Q: What are the target and the starting design?

A: The target is an NADH:ubiquinone oxidoreductase intermediate-associated protein 30 domain-containing protein from Gemmatimonadota, possibly just one domain of it. The design is an 82-residue minibinder.

Target: MPLLLDDFTEASEVIAARWSVFSDRVMGGVSTANATLGWVDGQYALRLTGNVSLEHNGGFVQVARALNNGAGRPFDASGYDGIGLRLWGAGGPYFLHLRTEDCRAPWQYYSAPLPVDGAWEELVVPWHECEPVSLREPLDPSRLIRLGIVAAKRAFSANVAVARVTCIP

Starting binder: MKKFTLEEFKLLLKFLRAGSEKKLTKEELEKLSELYDIYDRGMLKVEVDLTKEEFAEFLKEFPNTNGLKIEIKGDNVTIRIQ

Co-folded model of the target and the binder:
């Protein structure tokens, strides 16, 4: 059975406490990001919009949620084979970012592409498609601490929405 | 909100903006694990209080203030990473 992480049906203040929106501004960049809950092409979803700029070593906007609990313990998804997303978007590119306890710097994460085509899609991202960036450790799904949907790599207007996030057996 | 010393705040900001460990000394990397863990894992806002004189020197070192919220209250300046 898939494990539901979020389908965005809870009260908006619960979703807003769980998901953060941010950009490369924390690293000195100039990208702008905004996130809203609402209807996108017939589905209720978390929608990330913004302008991705590569200036000042920047180049991302994202929405992300913690997977570790309030005591800091990582989320153990080792009983599953990957992440499932119900995703809509325009422009790109977009990526799934995962962070584990092995990620100790902002430039360290695991990344998989998220293709979009202007329609709602069910995407499955197996653990093995998540490539390590700036670290040697392979992705350990027993030690997850953060999941993000990221617009990056090129300057463009981000417009992507997620209606469901699951762990897929 | 977590209060950092000015030295800790500068080191964290340099780390966030580095883009790779190649731009940091070994000593800087060794000092960062606790500071970054506080910032990243809790997604906590961090701040520093400084004098107006320290603020003038800070701006010389970090002229790019993107991602910083600056508040002036009397003779104190507070800088926060958002």
């Amino acid at each position: 059975m898939p494990l539901l992480l979020d389908d965005f049906t809870e009260a908006s203040e619960v979703i807003a406490a769980r998901w953060s929106v941010f950009s490369d501004r924390v690293m000195g960049g100039v990208s702008t990001a905004n996130a809203t809950l609402g209807w996108v092409d017939g589905q209720y979803a978390l929608r990330l919009t913004g302008n991705v700029s590569l200036e000042h070593n920047g180049g991302f906007v994202q929405v992300a949620r913690a997977l570790n609990n309030g005591a800091g313990r990582p989320f153990d998804a080792s009983g599953y084979d990957g992440i499932g997303l119900r995703l809509w978007g325009a422009g790109g590119p977009y990526f799934l970012h995962l962070r584990t306890e092995d990620c100790r710097a902002p430039w360290q994460y695991y990344s998989a592409p998220l293709p979009v085509d202007g329609a709602w899609e069910e995407l499955v991202v197996p653990w093995h498609e998540c490539e390590p960036v700036s670290l040697r450790e392979p992705l350990d799904p027993s030690r997850l601490i953060r999941l993000g949907i990221v617009a990056a790599k090129r300057a463009f207007s981000a417009n992507v929405a997620v209606a469901r996030v699951t762990c897929i057996p | 909100m977590k209060k950092f010393t000015l030295e800790e705040f500068k080191l964290l900001l340099k780390f966030l903006r580095a883009g790779s460990e190649k731009k940091l000394t070994k000593e800087e990397l060794e000092k960062l694990s606790e500071l970054y863990d506080i910032y990243d894992r809790g997604m906590l806002k961090v701040e520093v209080d400084l004098t107006k004189e320290e603020f003038a020197e800070f701006l010389k070192e970090f002229p790019n203030t993107n991602g910083l919220k600056i508040e002036i209250k009397g003779d104190n300046v507070t800088i926060r990473i958002q």

Every structure and outcome here is a computed prediction, with no binding measured.

Q: How does the binder sit?

A: Its first two helices meet the target's R104–W107 loop, chiefly through F15, A18 and Y36. Binder D40 forms salt bridges with target R99 and R146, while binder N64, N66 and G67 hydrogen-bond to the backbone of the target's R25–G29 stretch.

Q: The first step is S20->A with E21->I. In this binder loop, S20 grazes target W107 and E21 rests against it. What happens?

A: Predicted binding is reduced, and the start remains the current lead. The variant has no reliable placement, so contacts cannot explain the loss.

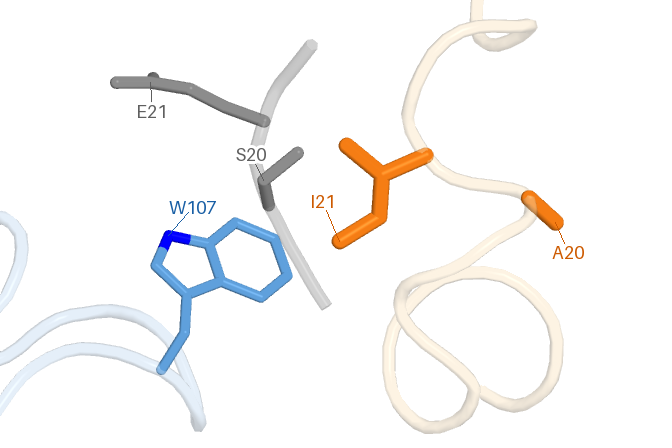
S20->A and E21->I laid onto the earlier pose near target W107, with old side chains gray, new ones orange and target residues blue. The close-ups each come from a single predicted structure, whose polar contacts are dashed; the description keeps to bonds found in a majority of the models.

Q: Next come L32->G and Y36->W, in helix 2. L32 has no consistent contact; Y36 hydrogen-bonds to target R99 and lies against R104, A105 and P106.

A: The modelled interface improves greatly, making this the current lead. W36 covers the same residues without the hydrogen bond, and G32 stays out of contact. Binder L24 and L29 reach target W107, and binder S33 bonds to R104's backbone, although D40 loses its bridge to R99. The larger ring and the space freed at 32 may let the binder settle closer.

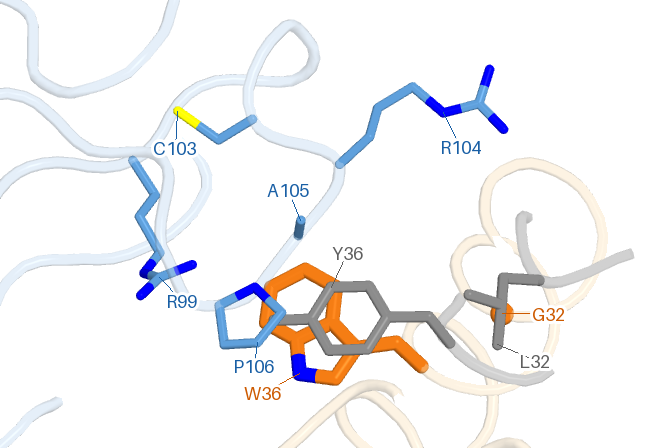
Y36->W and L32->G beside target R99 and C103–P106.

Q: What about W36->Y with N66->D? W36 covers target R99 and R104–P106, and N66 touches G28 and bonds to its backbone.

A: This is a poorer predicted binder. Y36 and binder D40 regain their bonds to R99, and binder D37 pairs with R104. But D66 only brushes the target, binder N64 loses its bond to G28, and binder L24 and L29 leave W107. The added polar contacts apparently cannot offset those losses.

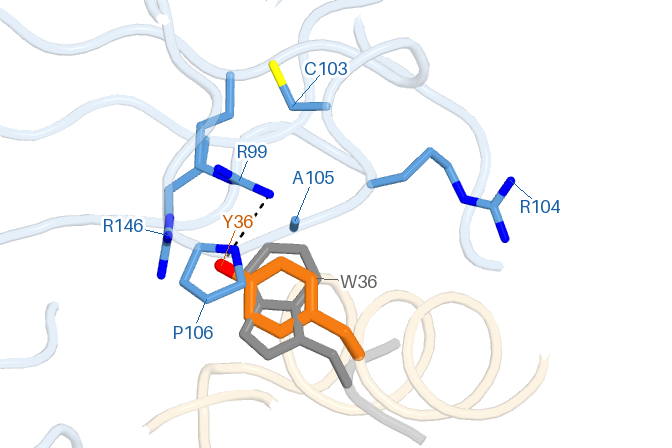
W36->Y with target R99, C103–P106 and R146.

Q: And M43->N with L44->I? In this binder loop, M43 skims target A17 and L44 leans on target F22.

A: The pair is predicted to boost binding and becomes the current lead. N43 skims target S20, I44 has no consistent partner, and binder I81 leaves target V26. These contacts do not account for the gain.

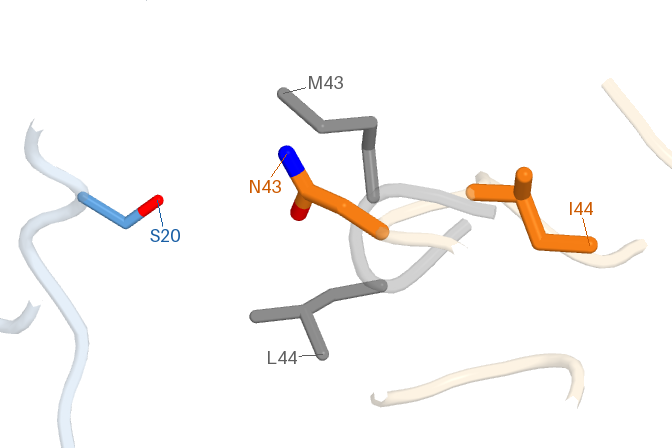
M43->N and L44->I near target S20, with the old binder laid onto the new pose.

Q: In helix 1, F15 sits against target A105, P106 and W107, and R17 against M27. How do F15->Y and R17->K fare?

A: Predicted binding is sharply reduced. Both keep their partners, and binder N66 adds a bond to target G29. Y15 bonds to R104's backbone while binder S33 loses its own bond there, so the new hydroxyl may displace a useful interaction.

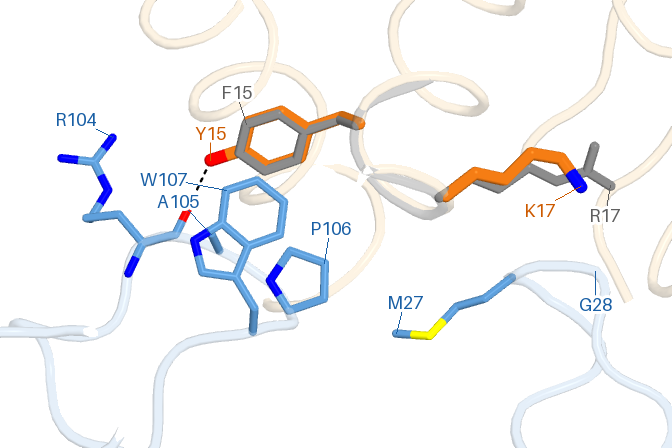
F15->Y and R17->K with target M27, G28 and R104–W107.

Q: What of S20->V with R41->V? Binder S20 grazes target W107, and R41 now only grazes N68.

A: The modelled interface deteriorates. V20 still grazes W107, V41 lightly touches N68 and I145, and binder E21 settles against W107. No clear cause appears, though valine is less suited to a helix than arginine.

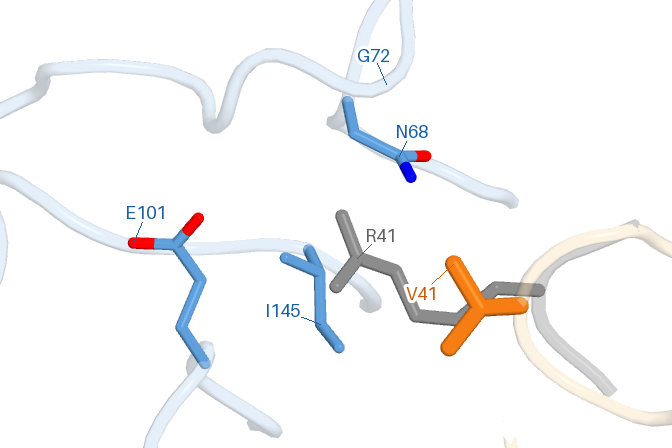
R41->V near target N68, G72, E101 and I145.

Q: Take F15->I with R41->L, replacing the ring against target A105–W107 and the arginine near N68.

A: They are predicted to diminish binding. L41 meets target I145, binder D37 meets R104, and binder D40 adds a backbone bond with R146. However, I15 reaches only W107, suggesting that this short, branched side chain cannot span the loop.

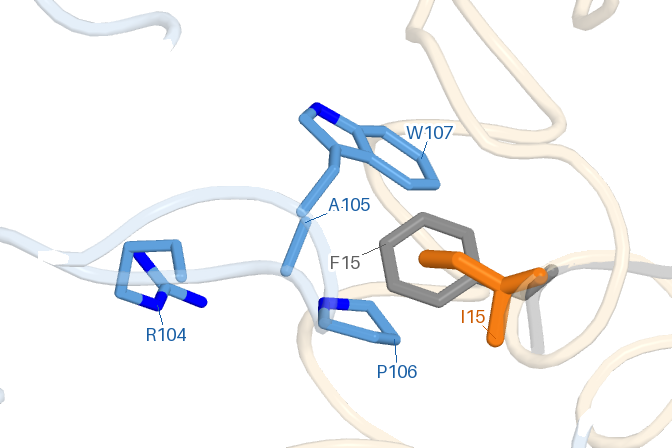
F15->I facing target R104–W107.

Q: How about F15->W with G19->F? F15 lies along target A105–W107, and binder G19 just reaches W107.

A: That is a much poorer predicted binder. W15 keeps its partners, F19 meets target M27 and N57, and binder E21 touches W107, but binder S33 again loses its bond to R104's backbone. Added bulk at either position may unseat the binder.

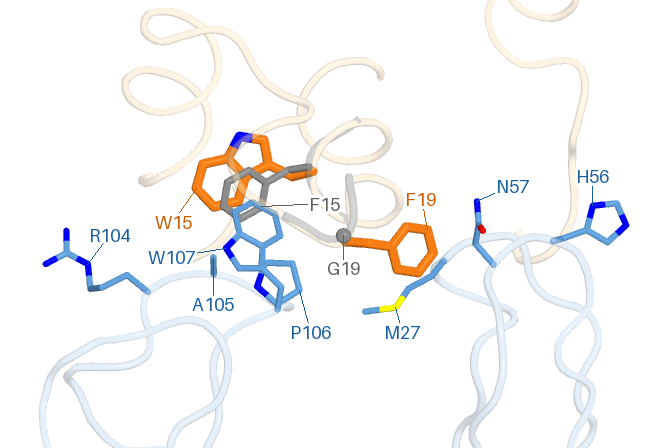
F15->W and G19->F with target M27, H56, N57 and R104–W107.

Q: Now W36->Y and N66->D go into the current lead, which carries N43 and I44. Here W36 touches target A105 and P106, and N66 bonds to G28.

A: Predicted binding is reduced. Y36 bonds to R99 and covers R104–P106, D66 trades G28 for a salt bridge with R25, binder D40 pairs with R99, and binder R41 engages N68 and E101. Tryptophan's broad face or asparagine's hydrogen-bond donor may matter more than these additions, but the paired substitutions leave open which.

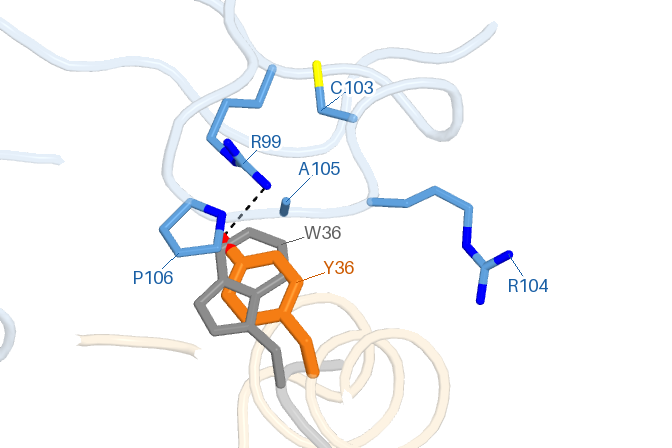
W36->Y beside target R99 and C103–P106.

Q: What follows from R17->K with L29->M? Binder R17 rests on target M27, and L29 on W107.

A: The modelled interface deteriorates. Both contacts persist, and binder N66 gains a bond to G29's backbone, so the reason is unclear.

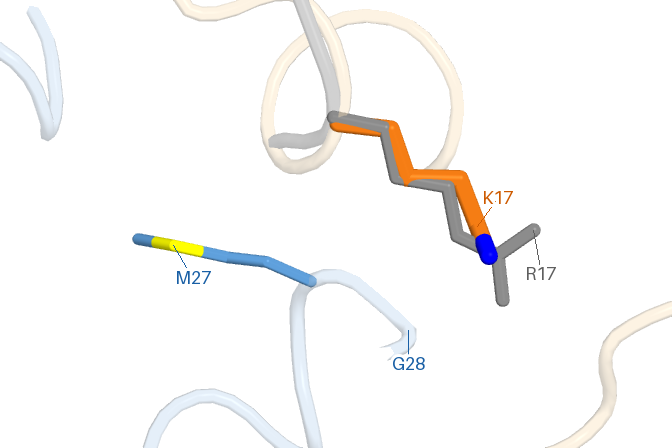
R17->K near target M27 and G28.

Q: Consider S33->D with D40->N. S33 hydrogen-bonds to target R104's backbone and side chain, and D40 pairs with R146.

A: They are predicted to diminish binding greatly. D33 merely lies against R104, and N40 keeps a hydrogen bond to R146 without the charge pairing. Aspartate cannot donate a hydrogen bond as serine does, which may explain much of the loss, though the change at 40 could contribute.

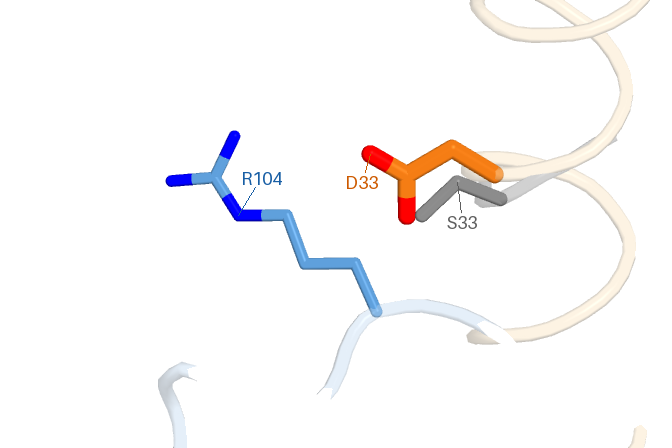
S33->D against target R104.

Q: Neither binder D37, in helix 2, nor K69, in a strand, has a consistent contact. What do D37->I and K69->S do?

A: Predicted binding is improved, and this becomes the current lead. I37 lies against target R104, S69 stays out of contact, and binder R41 bonds to the backbone of E101 and C103. Isoleucine plausibly suits the nonpolar stem of R104, although S69 may share the credit.

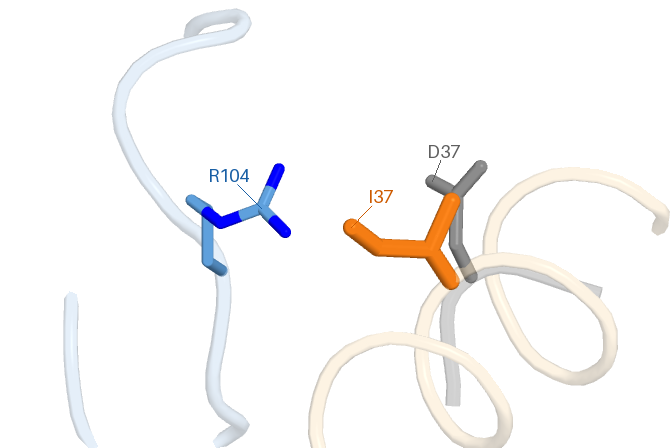
D37->I beside target R104.

Q: And F15->M with L29->F? F15 spans target A105–W107, while L29 now only brushes W107.

A: Predicted binding is essentially unchanged, so the current lead stays. M15 keeps the same partners, and F29 rests on W107. Flexible, nonpolar methionine seems able to follow the loop, though F29 could mask a small cost.

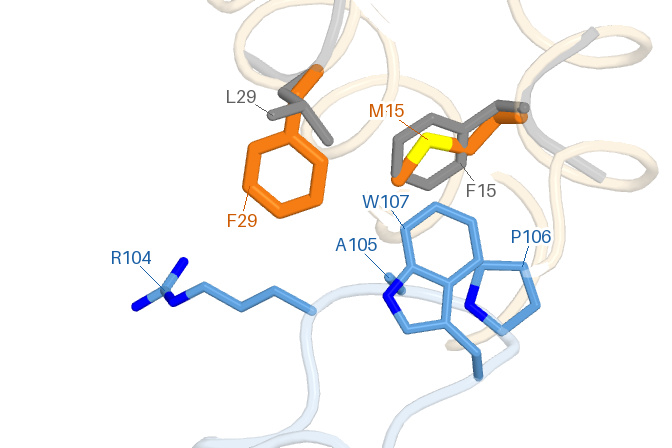
F15->M and L29->F with target R104–W107.

Q: What happens with F15->E and E21->A? F15 covers target A105–W107, and binder E21 skims W107.

A: The modelled interface deteriorates badly, leaving no dependable pose. A charge against that nonpolar patch is a likely cause.

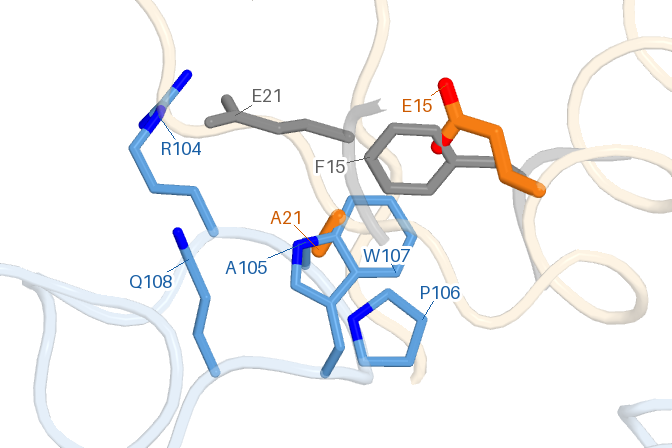
F15->E and E21->A laid onto the earlier pose by target R104–Q108.

Q: How do D40->F and N66->Y compare? D40 pairs with target R146, and N66 bonds to G28's backbone.

A: Predicted binding is about the same, and neither is kept. F40 lies against R99 and R146, Y66 against G28 and V30, and binder R41 against E101. Aromatic contact may make up for the lost polar bonds.

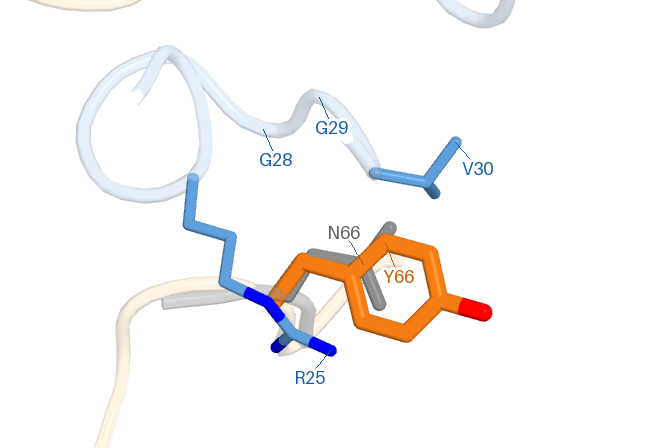
N66->Y near target R25 and G28–V30.

Q: What about F15->E with R41->F? F15 covers target A105–W107; R41 bonds to E101 and C103 and touches I145.

A: This is a far poorer predicted binder, with no trustworthy placement. Both variants carrying E15 behave this way, pointing to the charge, although F41 also cannot make arginine's hydrogen bonds.

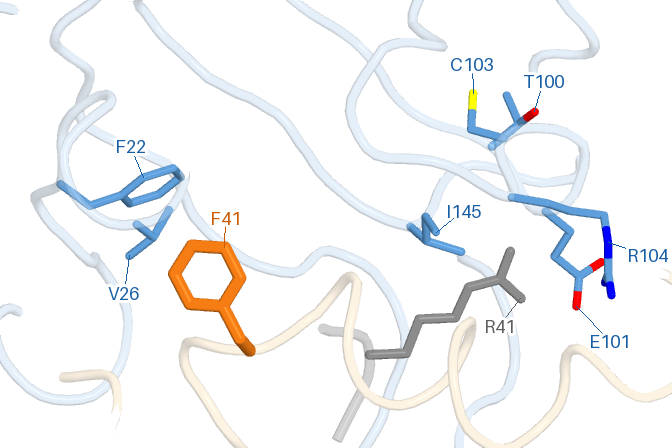
R41->F laid onto the earlier pose among target F22, V26, T100, E101, C103, R104 and I145.

Q: Which design comes out best?

A: The one carrying L32->G, Y36->W, D37->I, M43->N, L44->I and K69->S. It is a far better predicted binder than the start, with a confidently modelled interface.

Final binder: MKKFTLEEFKLLLKFLRAGSEKKLTKEELEKGSELWIIYDRGNIKVEVDLTKEEFAEFLKEFPNTNGLSIEIKGDNVTIRIQ

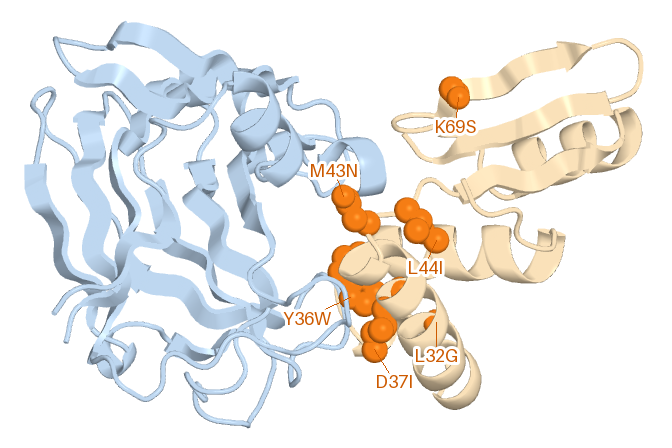
The final complex, with the target pale blue, the binder pale orange and side chains that differ from the start as orange spheres.

Q: What does this target want from a binder?

A: The predictions favor nonpolar cover for the target's R104–W107 loop: phenylalanine at binder position 15, or methionine alongside F29; tryptophan at 36 with glycine at 32; isoleucine at 37; and A18 and L24 against W107.

Around that core, they favor serine at binder 33 bonding to R104, arginine at 41 reaching the backbone of E101 and C103, and arginine at 17 against M27. Binder D40 pairs with R146, while N64, N66 and G67 hold the backbone at R25 and G28, though aromatics at 40 and 66 are tolerated together. N43, I44 and S69 belong to favored variants for no evident reason.

Since substitutions come in pairs, individual blame is inferred, but the predictions argue against charge, a hydroxyl, extra bulk or short branching at 15, against losing S33's backbone bond, and against trading cover of the loop for extra salt bridges.